Tuning a minibinder against the MutT protein

The target is the mutator protein MutT (7,8-dihydro-8-oxoguanine-triphosphatase) from Bacillales. The site addressed by the 86-residue helical minibinder is a patch of helices, loops and strands that mixes hydrophobic and charged side chains.

Target sequence: MRRVVNCLITDGKRLLMLQKPRRGYWYIPGGKVEPAESLGEAVRREVEEETGLVLTSAHLRGAFVIDVQADGELQDEWMLFTFVADGWSGTLKDEAAEGVLAWQPITALDRLPMPAGDRIVLSRLVFAPAGRLPLTGRFVYTPDEALLAYAFDPTEAHAADADGVRPR

Starting binder sequence: NKIEELKEALKELKEALEELKNDPKKDKSDFKTLFEKMLKLYEKIVDMEEEVKKKGGDEEELKELEELKKELNELFEEYFEVADSQ

Predicted starting complex, target first:
Amino acid sequence: MRRVVNCLITDGKRLLMLQKPRRGYWYIPGGKVEPAESLGEAVRREVEEETGLVLTSAHLRGAFVIDVQADGELQDEWMLFTFVADGWSGTLKDEAAEGVLAWQPITALDRLPMPAGDRIVLSRLVFAPAGRLPLTGRFVYTPDEALLAYAFDPTEAHAADADGVRPR
Amino acid sequence: NKIEELKEALKELKEALEELKNDPKKDKSDFKTLFEKMLKLYEKIVDMEEEVKKKGGDEEELKELEELKKELNELFEEYFEVADSQ
């Protein structure tokens, strides 16, 4: 099972996001863990490659199973590890190779086009940072990134919410 | 006083969450409306922090705003717990 990392980079007012062209969706920086990398090494490398920022402090705050299903059959599965940065240096790139890089207001989490599971996780990490951590659970998507179902541990499964800012 | 207005708004949101917890007819729209109000208050607190810093960074005002932000973070925690139990 492949491993993917991403990183919430926020100054308390804005979060750093990357808009990719496929669906115009916004994502936090991240990517695949490479052979012989720790999760921390992967997240530092991916953030620097995508944004130009050098993380000086980041902490693991979530670990999730991500499933993709089509016609009721599992098509793909990976682990997603979500970090939160409390320190960085460097200068933000003007453009990212994978899309548009921008600081977004944290209040935009209720309206930005993004995978609904990302909206669910990020809203908790941004607005309830002292809550139950690390977050763990499972998210189920269609191949087109529509959320079908999710559950946090130890909690009951939830039907997908289209806007992703509420647990139902 | 503007900070006192923020404190009153937070008190009202705390009461609104308690009412929502006890409302047998609550639905997704009720939760969404409350969440949006909580986001607006968070934005006002952050904007006020910026304003105070520009005016010389009054230590007592910044301390009050930080405590208010912590209280609102705790309200978000409770909000998510309530919403998750539904």
């Amino acid at each position: 099972m492949r491993r993917v990392v991403n990183c919430l980079i926020t100054d308390g007012k804005r979060l750093l996001m990357l808009q990719k062209p496929r669906r115009g969706y916004w994502y936090i920086p991240g990517g695949k863990v490479e052979p012989a990398e720790s999760l921390g090494e992967a997240v530092r490398r991916e953030v620097e490659e995508e944004t130009g920022l050098v993380l000086t402090s980041a902490h693991l705050r979530g670990a999730f199973v991500i499933d993709v299903q089509a016609d009721g059959e599992l098509q793909d599965e990976w682990m997603l590890f979500t970090f939160v940065a409390d320190g960085w240096s460097g200068t933000l790139k003007d453009e990212a190779a994978e899309g548009v890089l921008a600081w977004q207001p944290i209040t935009a989490l209720d309206r930005l086009p993004m995978p609904a599971g990302d909206r669910i996780v990020l809203s908790r990490l941004v607005f309830a940072p002292a809550g139950r951590l690390p977050l763990t659970g499972r998210f189920v998507y269609t191949p087109d990134e529509a959320l079908l179902a999710y559950a946090f541990d130890p909690t009951e499964a939830h039907a997908a919410d289209a806007d992703g800012v509420r647990p139902r | 006083n503007k900070i006192e207005e923020l404190k009153e708004a937070l008190k009202e949101l705390k009461e609104a969450l308690e009412e929502l917890k006890n409302d047998p007819k609550k639905d997704k729209s009720d939760f969404k409306t409350l969440f949006e109000k909580m986001l607006k208050l968070y934005e006002k607190i952050v904007d006020m922090e910026e304003e105070v810093k520009k005016k010389g960074g009054d230590e007592e005002e910044l301390k009050e705003l930080e405590e208010l932000k912590k209280e609102l973070n705790e309200l978000f925690e409770e909000y998510f717990e309530v919403a998750d139990s539904q």

The binder's second helix lies against target residues Lys13, Ile106, Thr107, Asp110 and Phe127. Its third helix also meets target Phe127, along with Ser123, Arg124, Ala128 and Pro129. Every structure here is predicted, and each outcome comes from comparing modelled interfaces, not from measurement. Each candidate is made from and compared with the working design, the best one so far.

The first candidate combines F31L in the second helix with F80L in the third, and predicted affinity decreases. Binder Phe31 has no consistent target contact, whereas Phe80 rests on target Ser123, Arg124 and Ala128. With both leucines, the binder cannot be placed reliably. Losing the broad ring at position 80 is the likelier cause, but the changes are not tested separately.

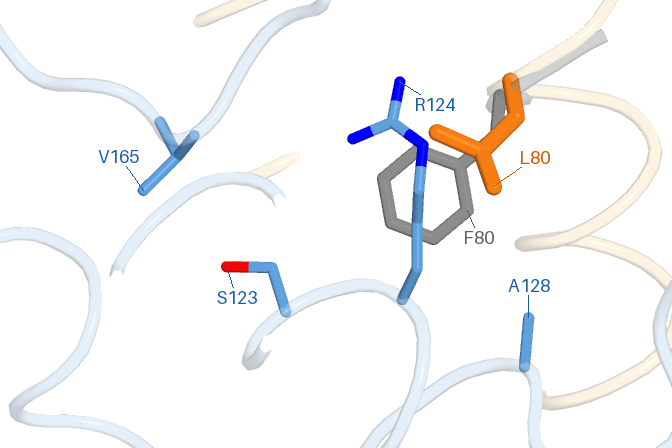
F80L overlaid on the earlier pose near target Ser123, Arg124 and Ala128, with the old side chain gray, the new one orange and target residues blue. Only one of the repeated predictions is pictured each time, with dashes for its possible hydrogen bonds; only those that persist from model to model count as bonds in the text.

Pairing K32D with E50Y, both in the second helix, is strongly disfavored by the calculation. Binder Lys32 has no regular partner, but Glu50 forms a salt bridge with target Lys13. Tyrosine cannot supply that negative charge, and the modelled complex becomes uncertain. The charge reversal at position 32 may also contribute.

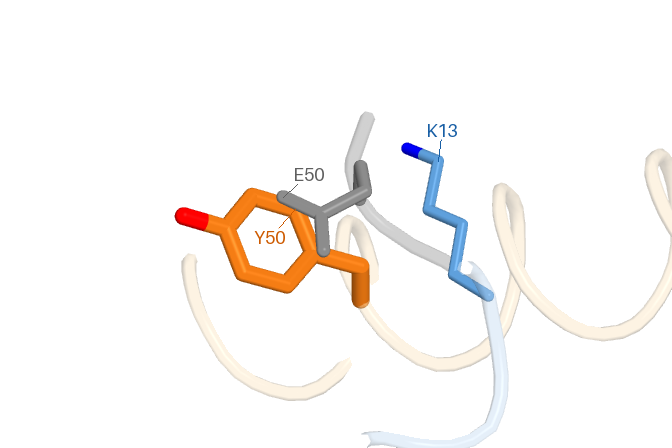
E50Y beside target Lys13.

With D47E, also in the second helix, predicted binding is greatly reduced. Binder Asp47 makes no lasting contact, and glutamate keeps its charge while adding just one methylene group, yet no dependable binding arrangement emerges. The contacts do not explain this result.

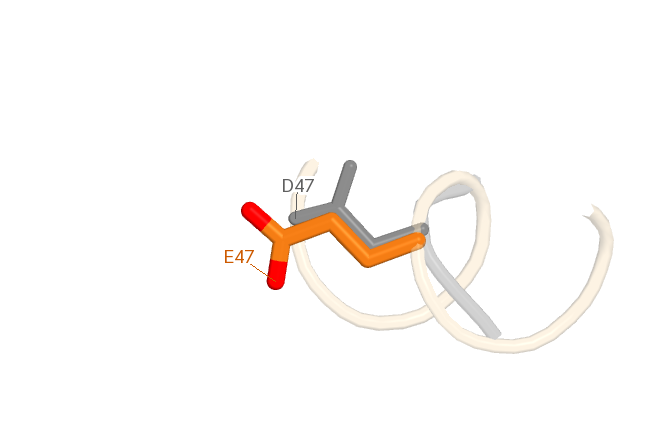
D47E overlaid on the earlier pose, with no target residue near enough to draw.

K32Y on its own is expected to hurt binding badly. It puts an aromatic ring in place of a flexible, charged side chain, and the binder's placement becomes doubtful. Since binder Lys32 has no settled contact to lose, the cause is unclear.

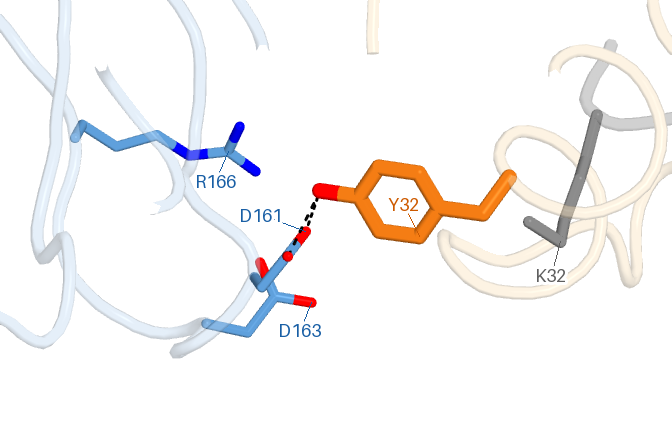
K32Y with target Asp161, Asp163 and Arg166.

The next candidate carries E77N and F80R in the third helix, and predicted affinity decreases sharply. Binder Glu77 only grazes target Ala128 and Gly131, while Phe80 lies against target Arg124 and its neighbors. An arginine there would trade aromatic packing for a positive charge beside another positive charge. That could explain why no convincing complex forms, though Asn77 may share the blame.

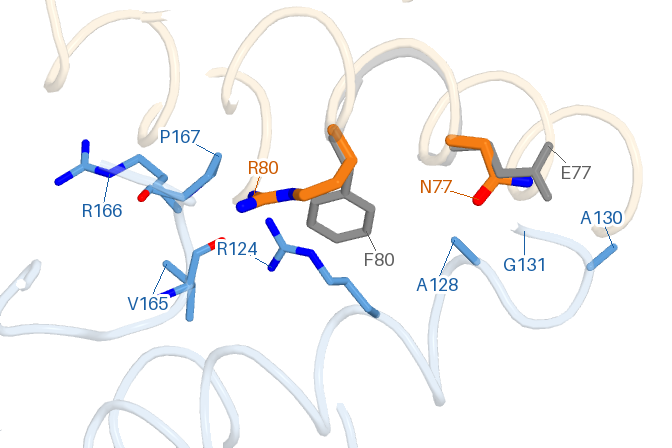
E77N and F80R overlaid on the earlier pose near target Arg124, Ala128 and Gly131.

Y42L, in the second helix, is predicted to impair binding severely. Binder Tyr42 sits against target Ile106 and Phe127, and with leucine the binding arrangement is unresolved. Hydrophobicity alone seems insufficient here, and the reach and flat face of the ring probably matter.

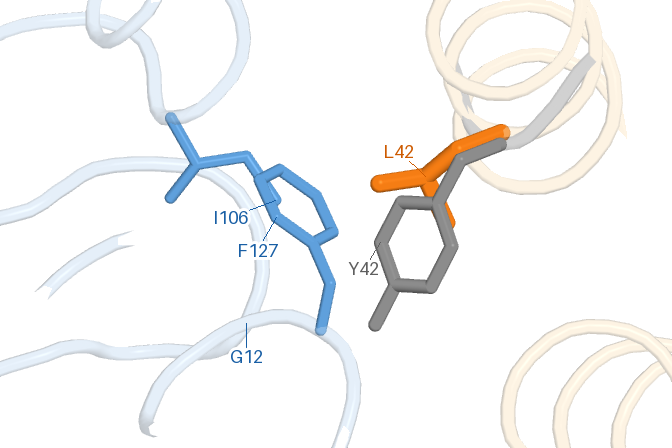
Y42L overlaid on the earlier pose near target Gly12, Ile106 and Phe127.

K14Q, in the first helix, leaves predicted binding essentially unchanged. Neither lysine nor glutamine at this binder position engages the target consistently, which fits a neutral result. The starting sequence remains the working design.

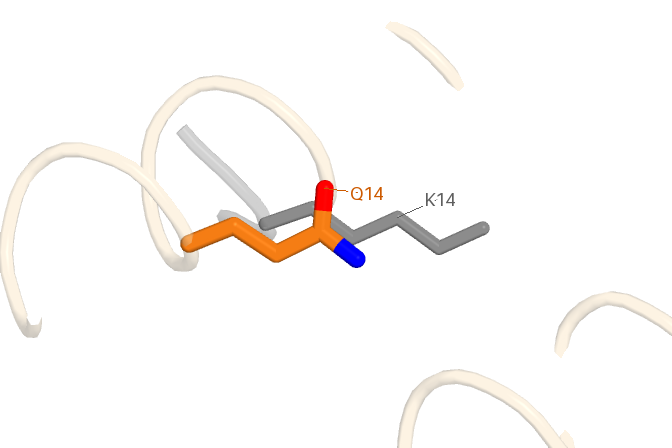
K14Q, with no target residue close enough to show.

Reversing a charge in the second helix with E36K increases predicted affinity. Binder Glu36 holds a negative charge close to target Asp110, itself negative. Lys36 makes only light contact with that aspartate, so the gain probably comes from replacing repulsion with attraction, which does not require tight packing. E36K joins the working design.

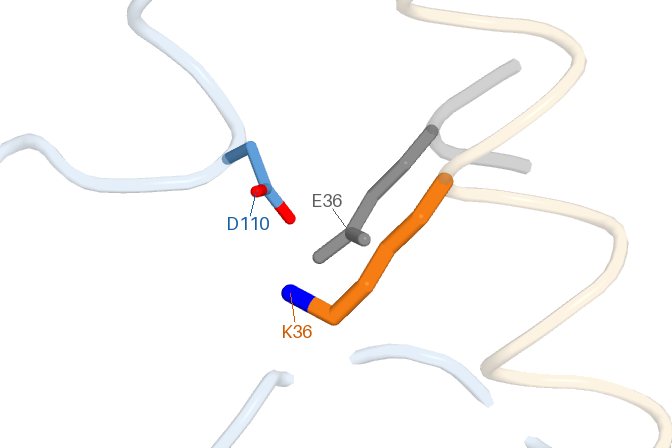
E36K beside target Asp110.

E43A, further along that helix, is heavily disfavored by the calculation. Binder Glu43 leans on target Thr107, and alanine still touches it. The longer side chain or its charge may supply something that a methyl group cannot, but the contacts alone do not account for so large a loss.

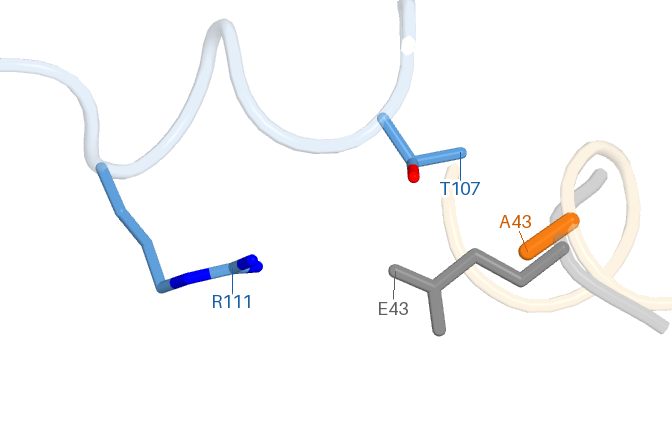
E43A with target Thr107 and Arg111.

Predicted affinity decreases steeply with F76Q in the third helix. Binder Phe76 meets target Phe127, one aromatic ring against another. Polar glutamine is likely a poor partner for that nonpolar surface, and the binder no longer settles into a trustworthy position.

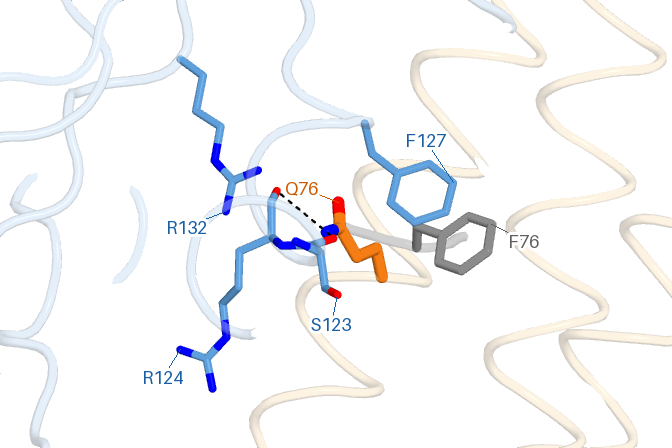
F76Q with target Ser123, Arg124, Phe127 and Arg132.

F76A together with E77S is expected to hurt binding. Binder Ala76 still reaches target Phe127, while position 77 goes from resting on target Ala128 to skimming Arg132. The binder shifts, bringing its Phe35 onto target Ser123 and Phe127 and its Met38 onto Phe127. In exchange, binder Leu39, Glu43 and Glu50 lose their packing against target Asp110, Thr107 and Lys13, respectively. The new contacts apparently do not repay those losses.

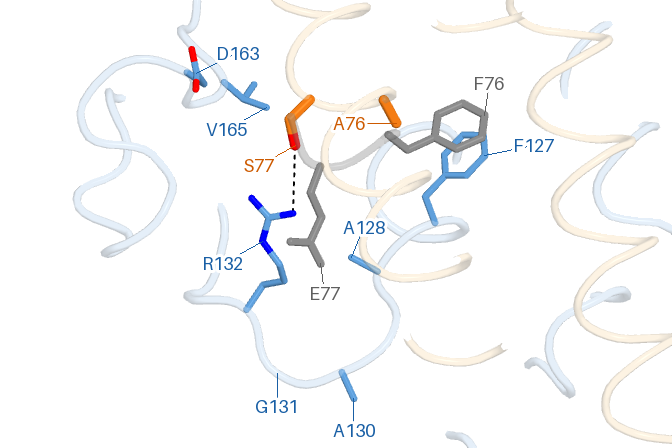
F76A and E77S with target Phe127, Ala128 and Arg132.

When E43L in the second helix is combined with A83L in the third, predicted binding is reduced. Binder position 43 moves from target Thr107 to Ile106, and position 83 gives up a faint contact with target Arg166. Binder Phe35 gains target Phe127, but the packing of binder Leu39 on target Asp110 and binder Glu50 on target Lys13 is lost. Given the E43A result, removing Glu43 is a plausible cause, though this pair cannot establish it.

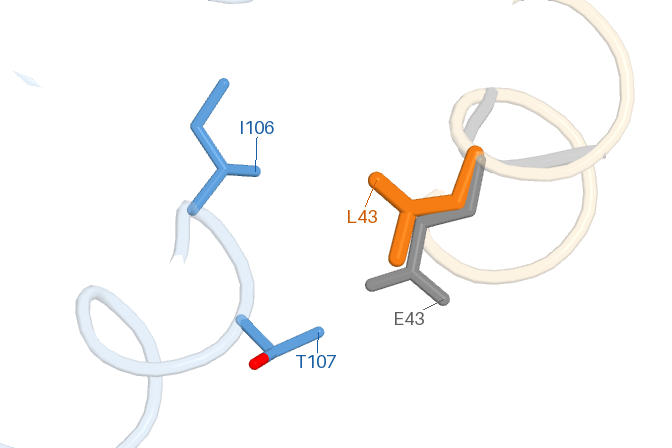
E43L near target Ile106 and Thr107, with the old binder overlaid on the new pose.

D27Y, in a binder loop, is neither favored nor disfavored by the calculation. The binder shifts on the target, but neither aspartate nor tyrosine finds a stable partner, so the added ring appears to offer nothing. The working design still carries only E36K.

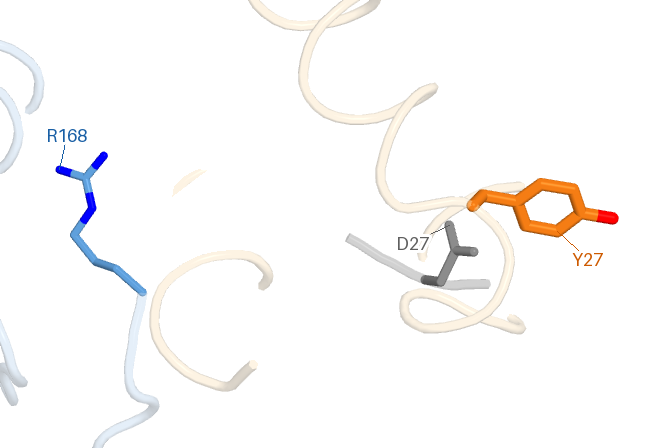
D27Y with target Arg168.

L39F, in the second helix, is predicted to impair binding greatly. Binder Leu39 nestles among target Thr107, Asp110 and Phe127, and with phenylalanine the complex cannot be modelled with confidence. A larger, more rigid side chain may overfill a space that leucine already fits.

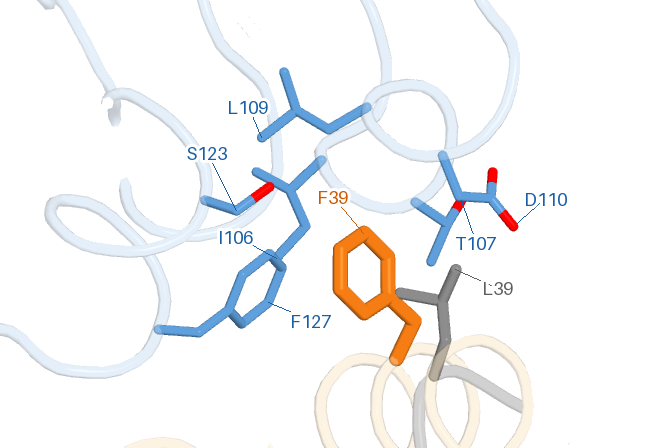
L39F among target Ile106, Thr107, Asp110 and Phe127.

The third-helix pair E74A and E77A is predicted to improve binding. Binder position 74 has no persistent contact before or after, and position 77 goes from packing against target Ala128 to merely brushing it. Added contact therefore cannot explain the gain. Alanine favors helices, and removing nearby negative charges may ease repulsion within the binder, but neither change can be credited alone. Both enter the working design.

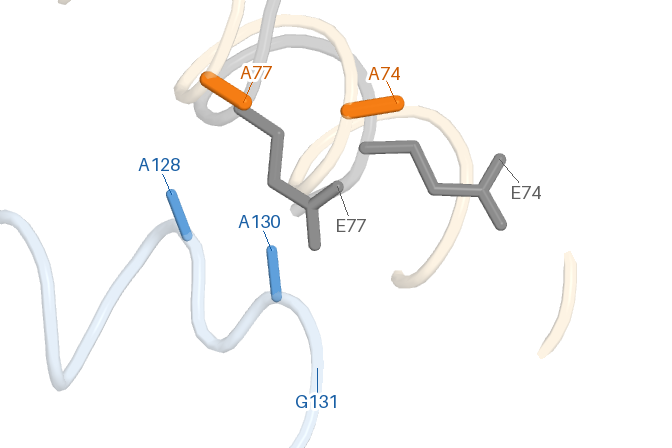
E74A and E77A with target Ala128, Ala130 and Gly131.

With F76A as the only new change, predicted affinity decreases by a wide margin. Binder Ala76 keeps contact with target Phe127, and binder Phe35 and Met38 again move onto that ring, with Phe35 also reaching target Ser123. However, binder Leu39, Glu50 and Phe80 stop packing against target Asp110, Lys13 and Ala128, respectively. This suggests that the ring at position 76 helps keep the wider interface seated.

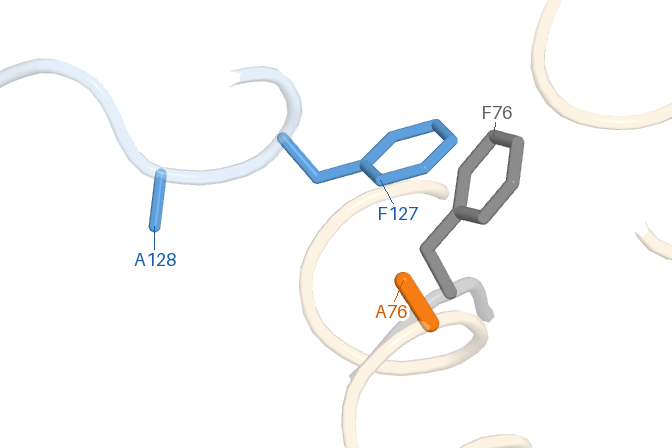
F76A with target Phe127 and Ala128.

The calculation strongly disfavors F80W. Binder Phe80 fits against target Ser123, Arg124 and Ala128, whereas tryptophan leaves the binder without a credible placement. Being aromatic is evidently not enough, and the bulkier double ring may be a poor match for this surface.

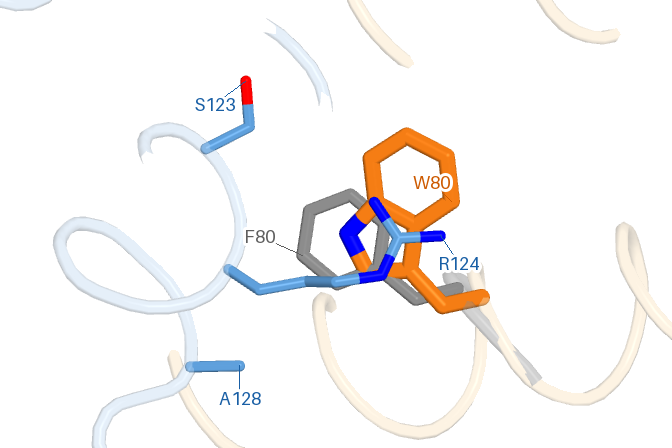
F80W overlaid on the earlier pose near target Ser123, Arg124 and Ala128.

A83L, this time without E43L, is expected to help binding. Binder Ala83 has no sustained contact in the working design, while leucine lightly touches target Arg124, Arg166 and Arg168. The binder shifts, and its Asp84 loses a hydrogen bond to target Tyr150. Leucine may gain something from the nonpolar stems of the arginines, although such light contacts are only a partial explanation. A83L is kept, showing why a change from a disfavored pair can deserve its own test.

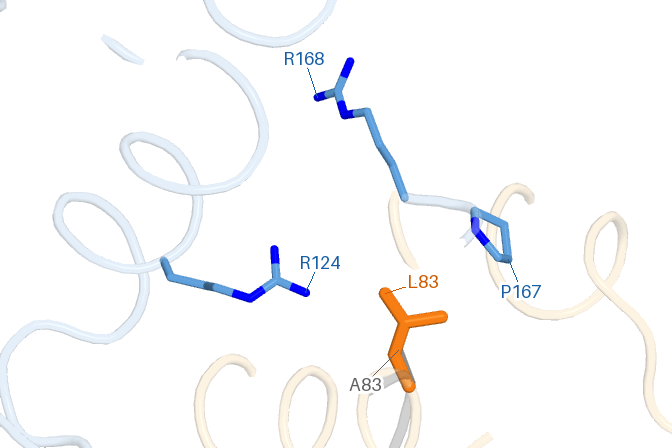
A83L near target Arg124, Pro167 and Arg168, with the old binder overlaid on the new pose.

The best design overall carries E36K, E74A, E77A and A83L. Its predicted binding is greatly improved over the start, and its interface is modelled with confidence.

Final binder sequence: NKIEELKEALKELKEALEELKNDPKKDKSDFKTLFKKMLKLYEKIVDMEEEVKKKGGDEEELKELEELKKELNALFAEYFEVLDSQ

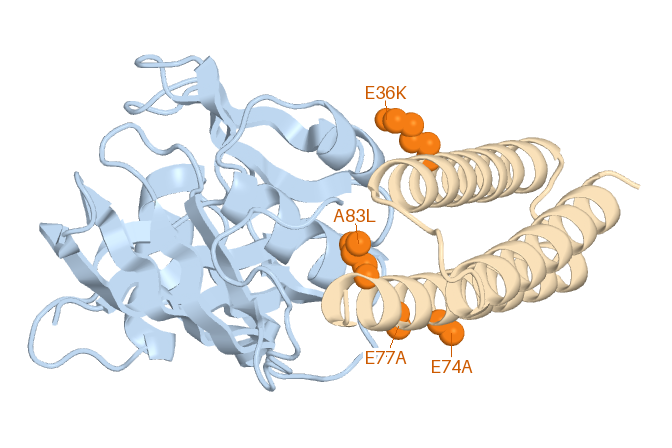
The whole final complex, with the target pale blue, the binder pale orange and the side chains that differ from the start as orange spheres.

The predictions favor a binder that surrounds target Phe127 with well-fitted nonpolar side chains: leucine at binder position 39, tyrosine at 42 and phenylalanine at 76. In the final model, binder Tyr42 also lies against target Ile106 and hydrogen-bonds to the backbone of target Gly12, while binder Asn73 hydrogen-bonds to the backbone of target Phe127. Phenylalanine at binder position 80 covers target Ser123, Arg124 and Ala128, and glutamate at 43 is preferred against target Thr107.

Around this center, the predictions favor complementary charges, with binder Lys36, Glu50 and Asp84 forming modelled salt bridges to target Asp110, Lys13 and Arg124, respectively. They also favor alanines at binder positions 74 and 77, taken together, and leucine at 83. They argue against a negative charge facing target Asp110, smaller or polar replacements for the binder's interface rings, and extra bulk at binder positions 39 and 80. Binder Lys32 and Asp47 are best left alone as well, since the changes tried there are predicted to be costly even though neither residue has a lasting target contact.